User: The target is a nitroreductase family deazaflavin-dependent oxidoreductase from Streptomycetaceae.

Target sequence: MSERLQRNQLVIDEFRSAGGVVGGDFAGTPLLLLTTTGARTGEQHTMPLLYLKDGERLVVFGANGGREHHPGWYHNLLADPSALVEIGKGSFKVTAAATEGEERARLWAQQLPLTPYFADFATRAGSRIIPVVVLTRSDV

Starting nanobody, numbered sequentially: QVQLQESGGGLVQPGGSLRLSCAASGSITRFSQMGWYRQPPGKQREWVATILLSGRTFYADSVKGRFAISRDNAKNTVYLQMNDLKPEDTAVYYCNAVRGHEPSWGQGTQVTVSS

Backbone model:
Amino acid sequence: MSERLQRNQLVIDEFRSAGGVVGGDFAGTPLLLLTTTGARTGEQHTMPLLYLKDGERLVVFGANGGREHHPGWYHNLLADPSALVEIGKGSFKVTAAATEGEERARLWAQQLPLTPYFADFATRAGSRIIPVVVLTRSDV
Amino acid sequence: QVQLQESGGGLVQPGGSLRLSCAASGSITRFSQMGWYRQPPGKQREWVATILLSGRTFYADSVKGRFAISRDNAKNTVYLQMNDLKPEDTAVYYCNAVRGHEPSWGQGTQVTVSS
């Protein structure tokens, strides 16, 4: 098991036990857990992600620490846009949609003052354009 | 609401050094990050450096290798050590802190680099 997967699991465990509050690099950050369905396996995969609020919508960023590859959760959402979000002590279903053009630019510009080092991540990602994904509640 | 107060600005010759301080009115461990921005004369405010609660640091390319950000949680203070200063570093320097979706800003301290 990779160290990154082990760190993610520790963050998930802390998130769930403490009602959405975690330490380390996520301390004081608006954080959610995103559970996606594996594109090939059908297995559930949970990732802690920082998020931005855009009215009633939630926005997550496929920064992946500036790596040149998209994160696995983004690929999962392309195959199946249905996902589960946990925020605080609550959970709800969402439908994901990647943004493009002016909407992507607007959301990226809203996030940069909060995490200016995303500009460094965008540079490190090379030709990869960091996805900006909107999550909309789908419970009816 | 946290209040942020910068100090340590002044007039310095090219090649000189300054150390800026940003004192917070409360615990800085409640913020996901703290950082420095600057506003050069006639220009928009630009990002300089960020330090996370974990101690991880990030820098704008224009200051890498010359500036160092650090934090002292016990004193609720963030520092910016500025070495090898250039006229282009002349600006009002602002401290900021981010919690949740809201940044907090200091009032700024002037740094002037001229011969």

Advisor: Every structure and binding outcome here is computed, not measured.

User: What does S32R do in the binder?

Advisor: Predicted binding is essentially unchanged. In CDR1, Ser32 rests against target Gly28. Arginine also reaches target Thr29 and hydrogen-bonds to the Leu114 backbone, but binder Leu52 leaves target Asp25, perhaps offsetting the gain. The starting design remains the incumbent.

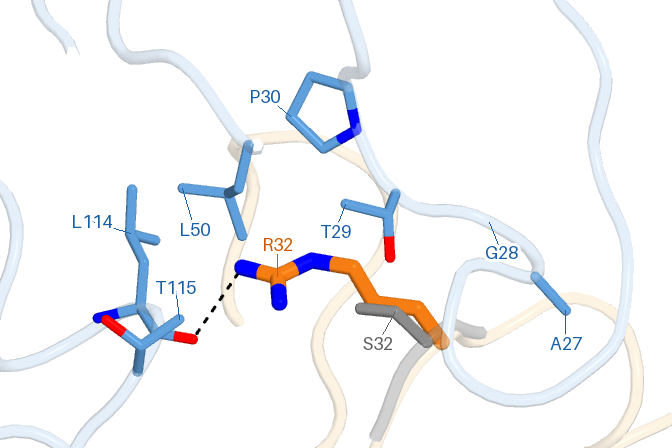
S32R near target Gly28, Thr29 and Leu114, with the old side chain gray, the new one orange and target residues blue. Throughout, dashed lines are the polar contacts of just the one model drawn; some don't hold up in repeat predictions, and the text doesn't count them.

User: And G100E?

Advisor: Predicted affinity rises, and this mutant becomes the incumbent. In CDR3, glutamate lies against target Gly28, where glycine made a backbone hydrogen bond. Binder Ser32 loses Gly28, but binder Leu53 and Ser54 gain backbone hydrogen bonds to target Asp25, so the benefit may be indirect.

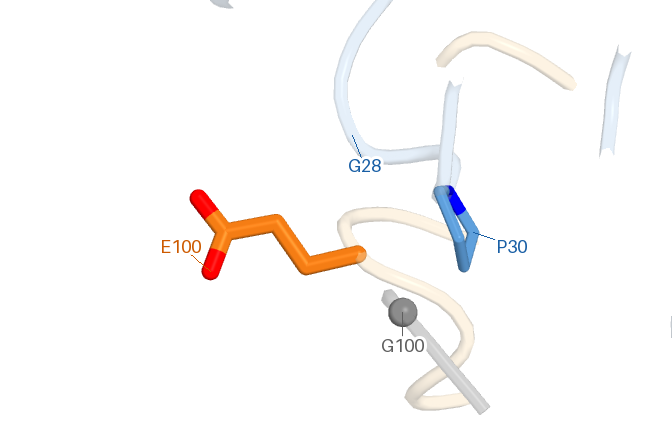
G100E beside target Gly28 and Pro30.

User: What about Q33M with Y59H?

Advisor: The pair is predicted to impair binding. In CDR1, methionine touches target Thr115, Pro116 and Tyr117 but cannot make Gln33's hydrogen bond to the target's Leu114 backbone. In CDR2, His59 loses Tyr59's backbone hydrogen bond to target Asp120. Either loss could matter.

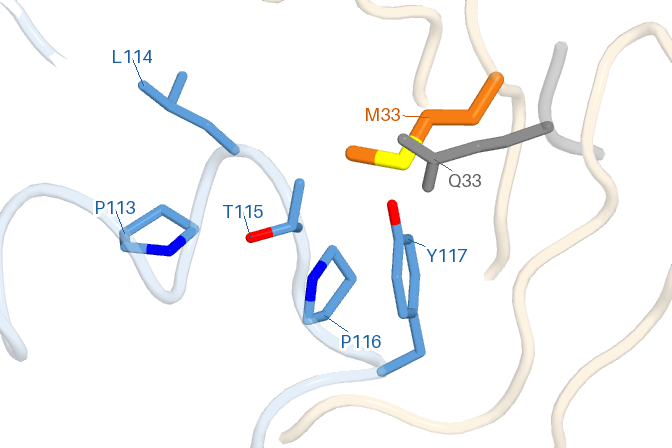
Q33M near target Leu114, Pro116 and Tyr117.

User: How do S32N, L53G and F58L fare?

Advisor: Predicted affinity falls sharply, and no reliable pose emerges. Ser32 only grazes the target in the incumbent, but CDR2's Leu53 meets target Gly24 and Asp25, and its Phe58 covers target Tyr117, Asp120 and Phe121. Shrinking both hydrophobic side chains plausibly removes important packing.

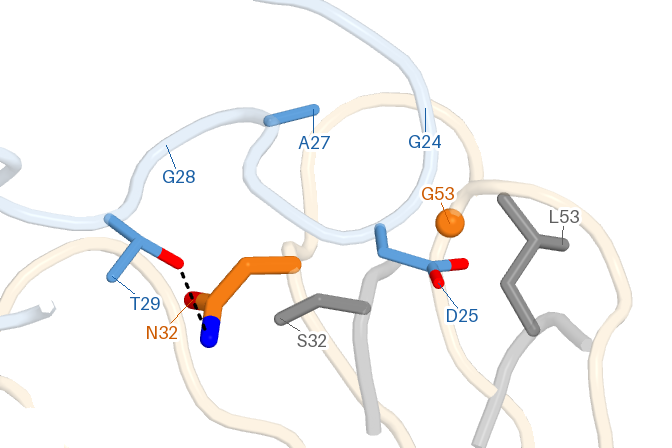
S32N and L53G near target Gly24, Asp25 and Gly28.

User: T50S with F58M?

Advisor: Predicted binding is greatly reduced, and the pose shifts. Position 50 in CDR2 makes little contact with either side chain. Met58 keeps target Tyr117 but loses Asp120 and Phe121, suggesting that a flexible chain covers this aromatic patch less well than a ring.

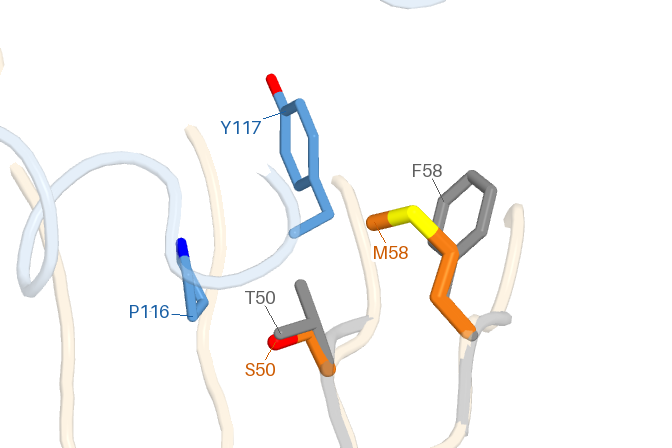
F58M and T50S near target Pro116 and Tyr117, with the old binder laid onto the new pose.

User: What does F58H do alone?

Advisor: Predicted affinity is lower. Histidine retains target Tyr117 and Phe121 and hydrogen-bonds to Asp120. However, binder Tyr59 and Asp61 lose their hydrogen bonds to target Asp120 and Thr123, respectively. The more polar ring may unsettle its neighbors.

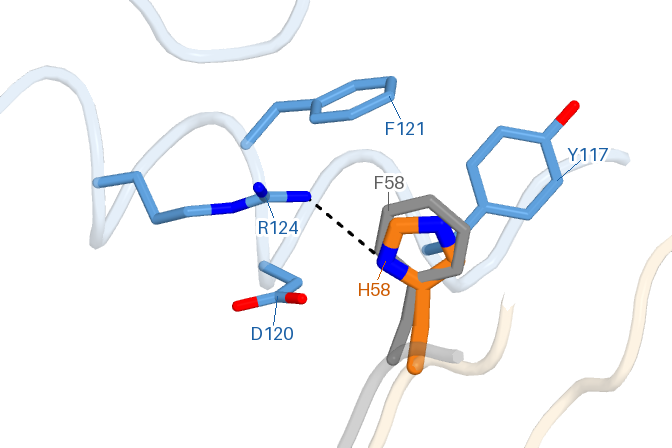
F58H beside target Tyr117, Asp120 and Phe121.

User: And S54L, F58L and Y59L together?

Advisor: They are strongly disfavored by the calculation, which cannot place the binder with confidence. Leucine lacks both the hydroxyl that Ser54 offers target Asp25 and the ring that Phe58 offers target Tyr117 and Phe121. Tyr59's backbone bond to target Asp120 may also suffer, but these effects cannot be separated.

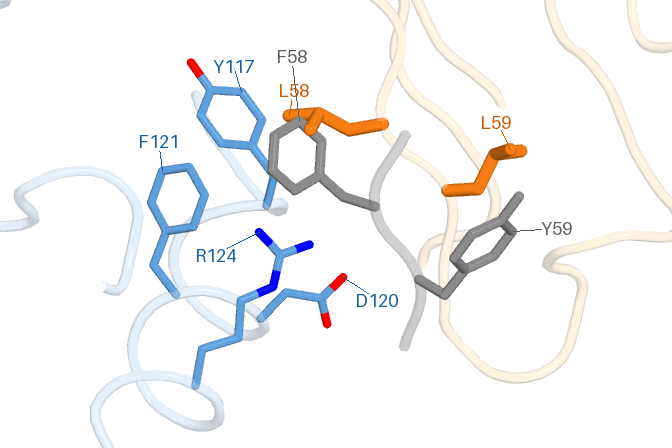
F58L and Y59L near target Tyr117, Asp120 and Phe121.

User: What about L52F with S54E?

Advisor: Predicted affinity is far lower, with no dependable pose. In CDR2, Leu52 fits against target Asp25 and Tyr117, where phenylalanine may be too bulky. Glu54 replaces a hydrogen-bond donor to Asp25 with a negative charge that probably repels it.

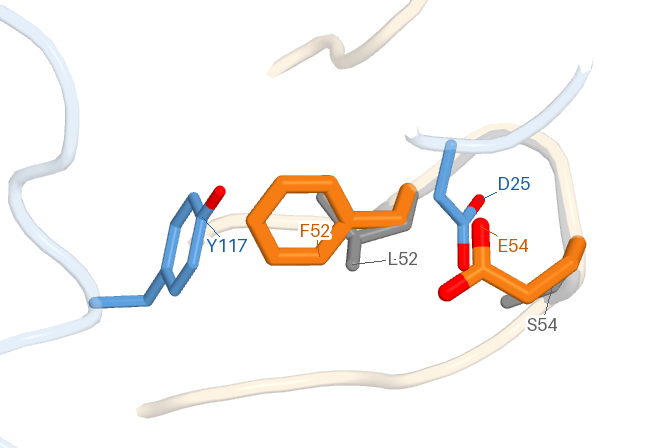
L52F and S54E near target Asp25 and Tyr117, with the mutant laid onto the earlier pose.

User: How does Y59R fare?

Advisor: Predicted binding is reduced. As in the His59 mutant, the backbone hydrogen bond to target Asp120 disappears, and binder Asp61 comes close to that like-charged residue. Tyrosine may help hold this stretch of backbone in position.

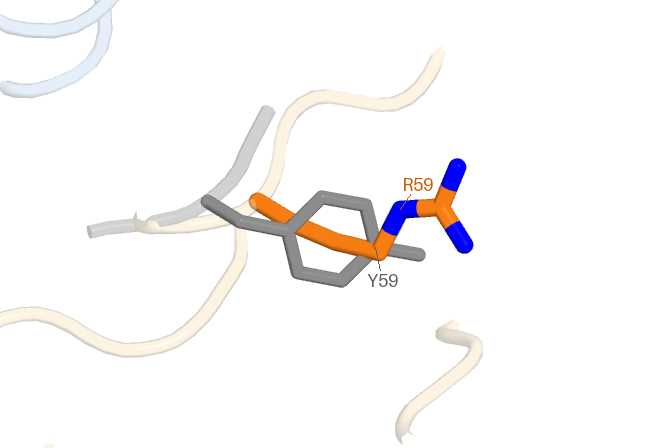
Y59R, with no target residue close enough to draw.

User: Q33N, R99K and H101R?

Advisor: These changes are predicted to improve binding, and all three enter the incumbent. Asn33 gives up target Tyr117 but keeps the hydrogen bond to the Leu114 backbone. In CDR3, position 99 has no steady contact before or after. His101 touches target Thr29, Pro30 and Leu114, whereas arginine meets Pro30 and Lys53 and hydrogen-bonds to Tyr51. Binder Tyr37 and Trp47 gain contacts with target Pro116 and Asp120, though CDR2 loses its backbone bonds to target Asp25. No single change can take the credit.

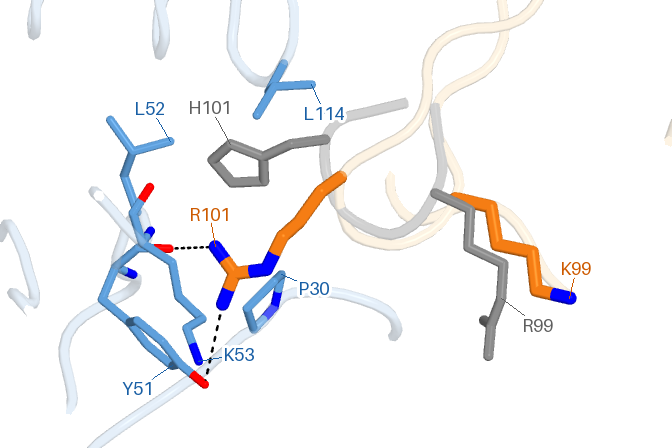
H101R and R99K with target Pro30, Tyr51 and Lys53, the old binder laid onto the new pose.

User: What does P103L do?

Advisor: Predicted affinity stays about level, so the incumbent stands. At the end of CDR3, proline only brushes target Leu114, while leucine nestles against Pro113 and Leu114. The added hydrophobic contact brings no clear advantage here.

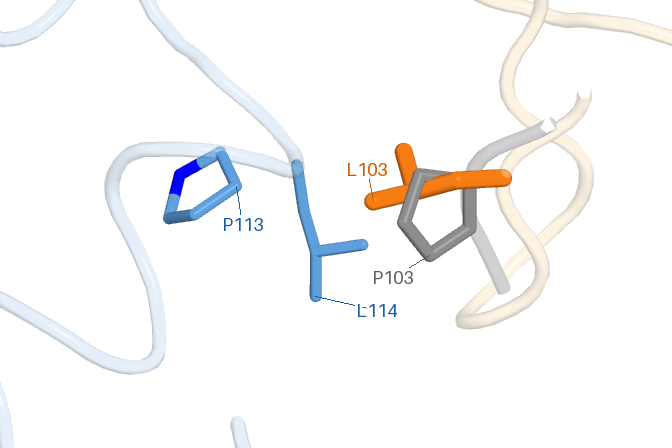
P103L beside target Pro113 and Leu114.

User: And T29L?

Advisor: Predicted affinity falls steeply. Neither side chain at this CDR1 position contacts the target steadily. Binder Ser54 loses touch with target Gly24, but the contacts do not explain so large a drop.

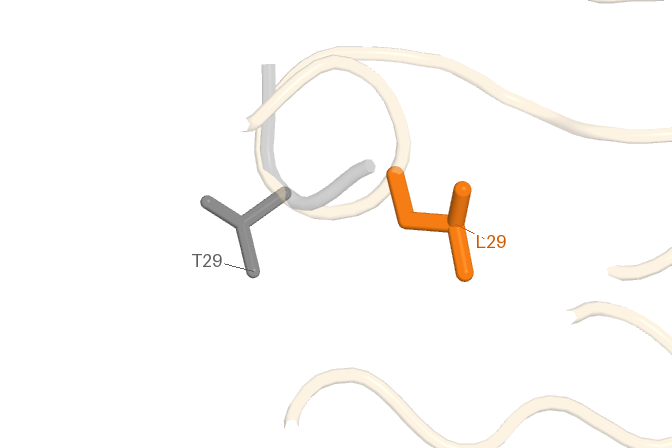
T29L, with the old binder laid onto the new pose and no target residue close enough to draw.

User: What about S54D?

Advisor: It is predicted to impair binding severely, leaving the pose uncertain. Ser54 sits against target Gly24 and Asp25 and hydrogen-bonds to the latter. Aspartate would set one carboxylate against another, probably turning attraction into repulsion.

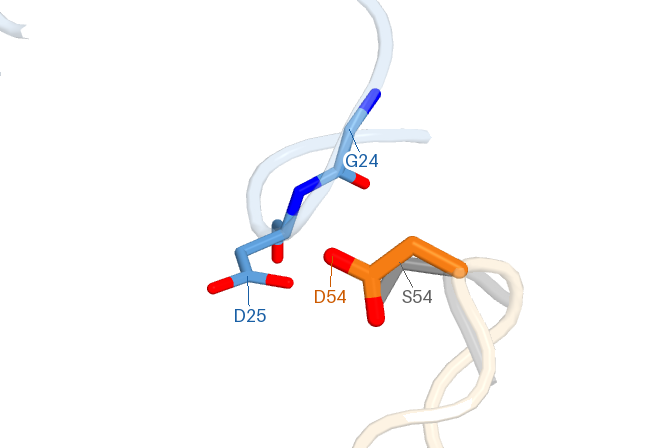
S54D near target Gly24 and Asp25, with the mutant laid onto the earlier pose.

User: And S54P?

Advisor: This change is disfavored by the calculation. Proline, which cannot donate a hydrogen bond, touches target Ala27 instead of Gly24 and Asp25. Binder Thr50, Leu52 and Arg101 each lose a contact too. Avoiding negative charge therefore seems insufficient, and serine's hydrogen bond probably matters.

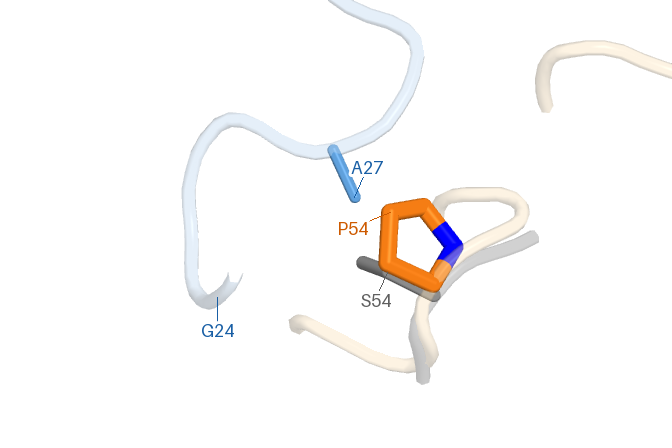
S54P near target Gly24 and Ala27, with the old binder laid onto the new pose.

User: How do S32T, R56G and F58L fare?

Advisor: Predicted binding is much reduced, and no convincing complex forms. In the incumbent, Ser32 touches target Gly28, and CDR2's Arg56 forms a salt bridge with target Asp25. Losing that charge pair along with Phe58's aromatic packing is a plausible cause.

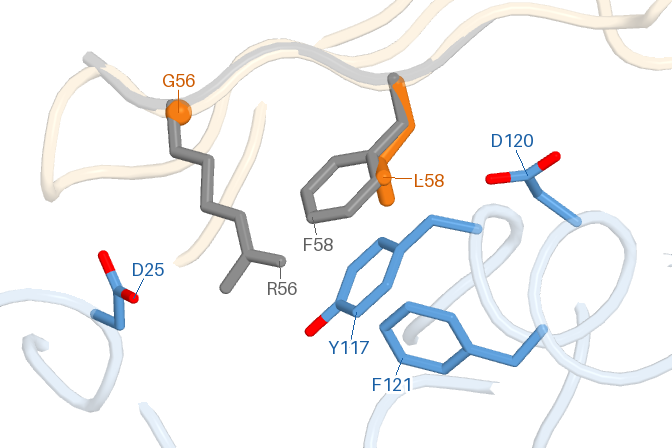
F58L and R56G near target Asp25, Tyr117 and Phe121.

User: R30S with P103L?

Advisor: Predicted affinity is higher, making this mutant the incumbent. Leu103 again settles against target Pro113 and Leu114, while binder Arg101 loses its hydrogen bond to target Tyr51. Position 30 in CDR1 has no steady contact either way. Since P103L alone is neutral, R30S appears to contribute, alone or in combination, though the contacts do not show how.

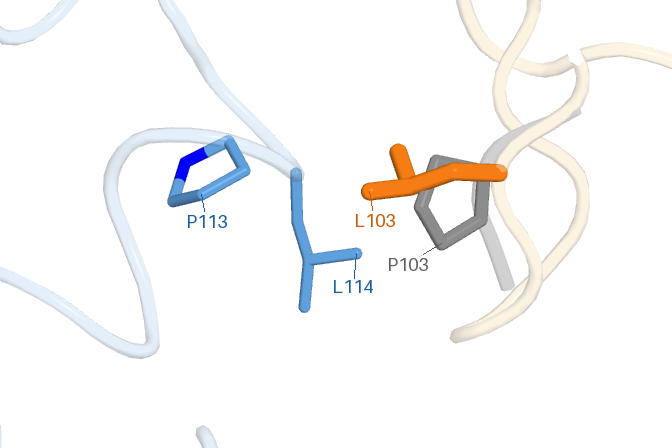
P103L next to target Pro113 and Leu114.

User: What about F58L with Y59A?

Advisor: The calculation strongly disfavors the pair. Leu58 holds target Tyr117 but loses Phe121, and Ala59 loses tyrosine's faint contact with target Asp120. The salt bridge from binder Lys64 to Asp120 also breaks, suggesting that the smaller side chains fit this helix poorly.

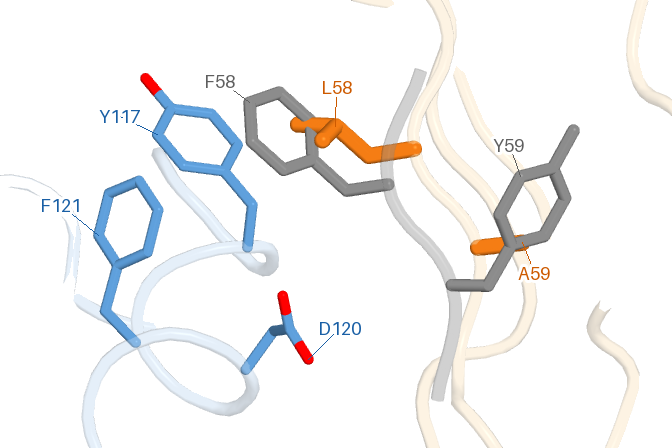
F58L and Y59A near target Tyr117, Asp120 and Phe121.

User: And S32R, F58T and R101G?

Advisor: Predicted affinity is much lower, without a trustworthy pose. In the incumbent, Ser32 meets target Gly28, Phe58 meets target Tyr117 and Phe121, and Arg101 meets target Lys53. S32R alone is neutral in the starting design, so the loss of the two large side chains is the likelier cause.

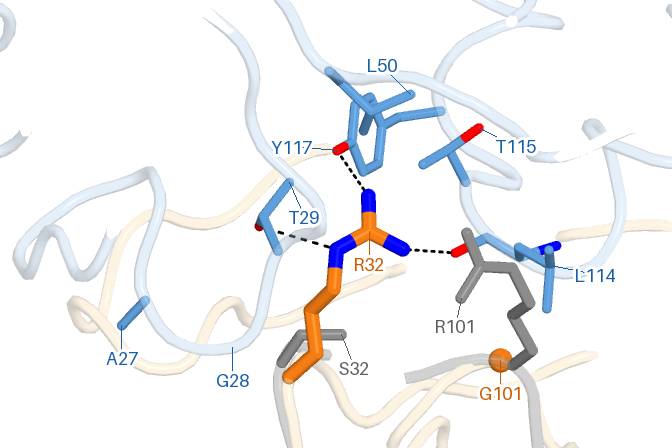
S32R and R101G near target Gly28, Thr29 and Leu114.

User: Which design is best overall?

Advisor: The one carrying R30S, Q33N, R99K, G100E, H101R and P103L. Its predicted affinity is far higher than the starting design's, and its interface is modelled confidently.

Final sequence: QVQLQESGGGLVQPGGSLRLSCAASGSITSFSNMGWYRQPPGKQREWVATILLSGRTFYADSVKGRFAISRDNAKNTVYLQMNDLKPEDTAVYYCNAVKERELSWGQGTQVTVSS

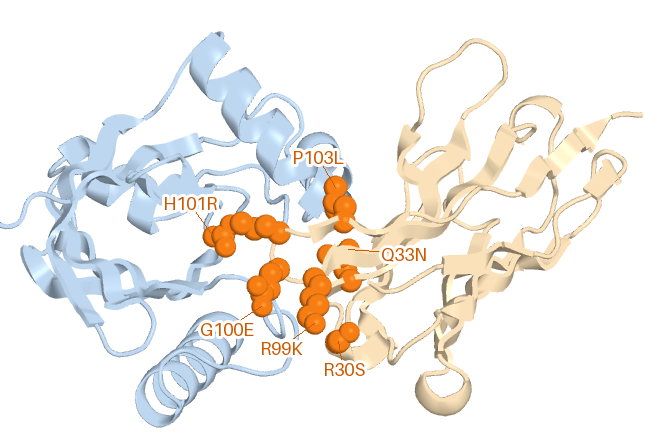
The final complex, with the target pale blue, the binder pale orange and the changed side chains as orange spheres.

User: What does this target want from a binder?

Advisor: The predictions favor hydrophobic coverage of the target's helical stretch from Pro113 to Phe121. Binder Phe58 lies against target Tyr117 and Phe121, with binder Tyr37, Trp47, Thr50, Val98 and Leu103 covering more of that surface. An amide at binder position 33 bonds to the target's Leu114 backbone, and binder Lys64 pairs with target Asp120.

Around target Asp25, they favor a small hydrogen-bond donor, binder Ser54, flanked by aliphatic Leu52 and positive Arg56. In CDR3, Glu100 is favored on its own, while Arg101 and Leu103 are favored only as parts of combinations.

They argue against acidic residues or proline at binder position 54, leucine at 29, and replacing Tyr59. Every mutant lacking Phe58 also has lower predicted affinity, although only F58H tests that position alone.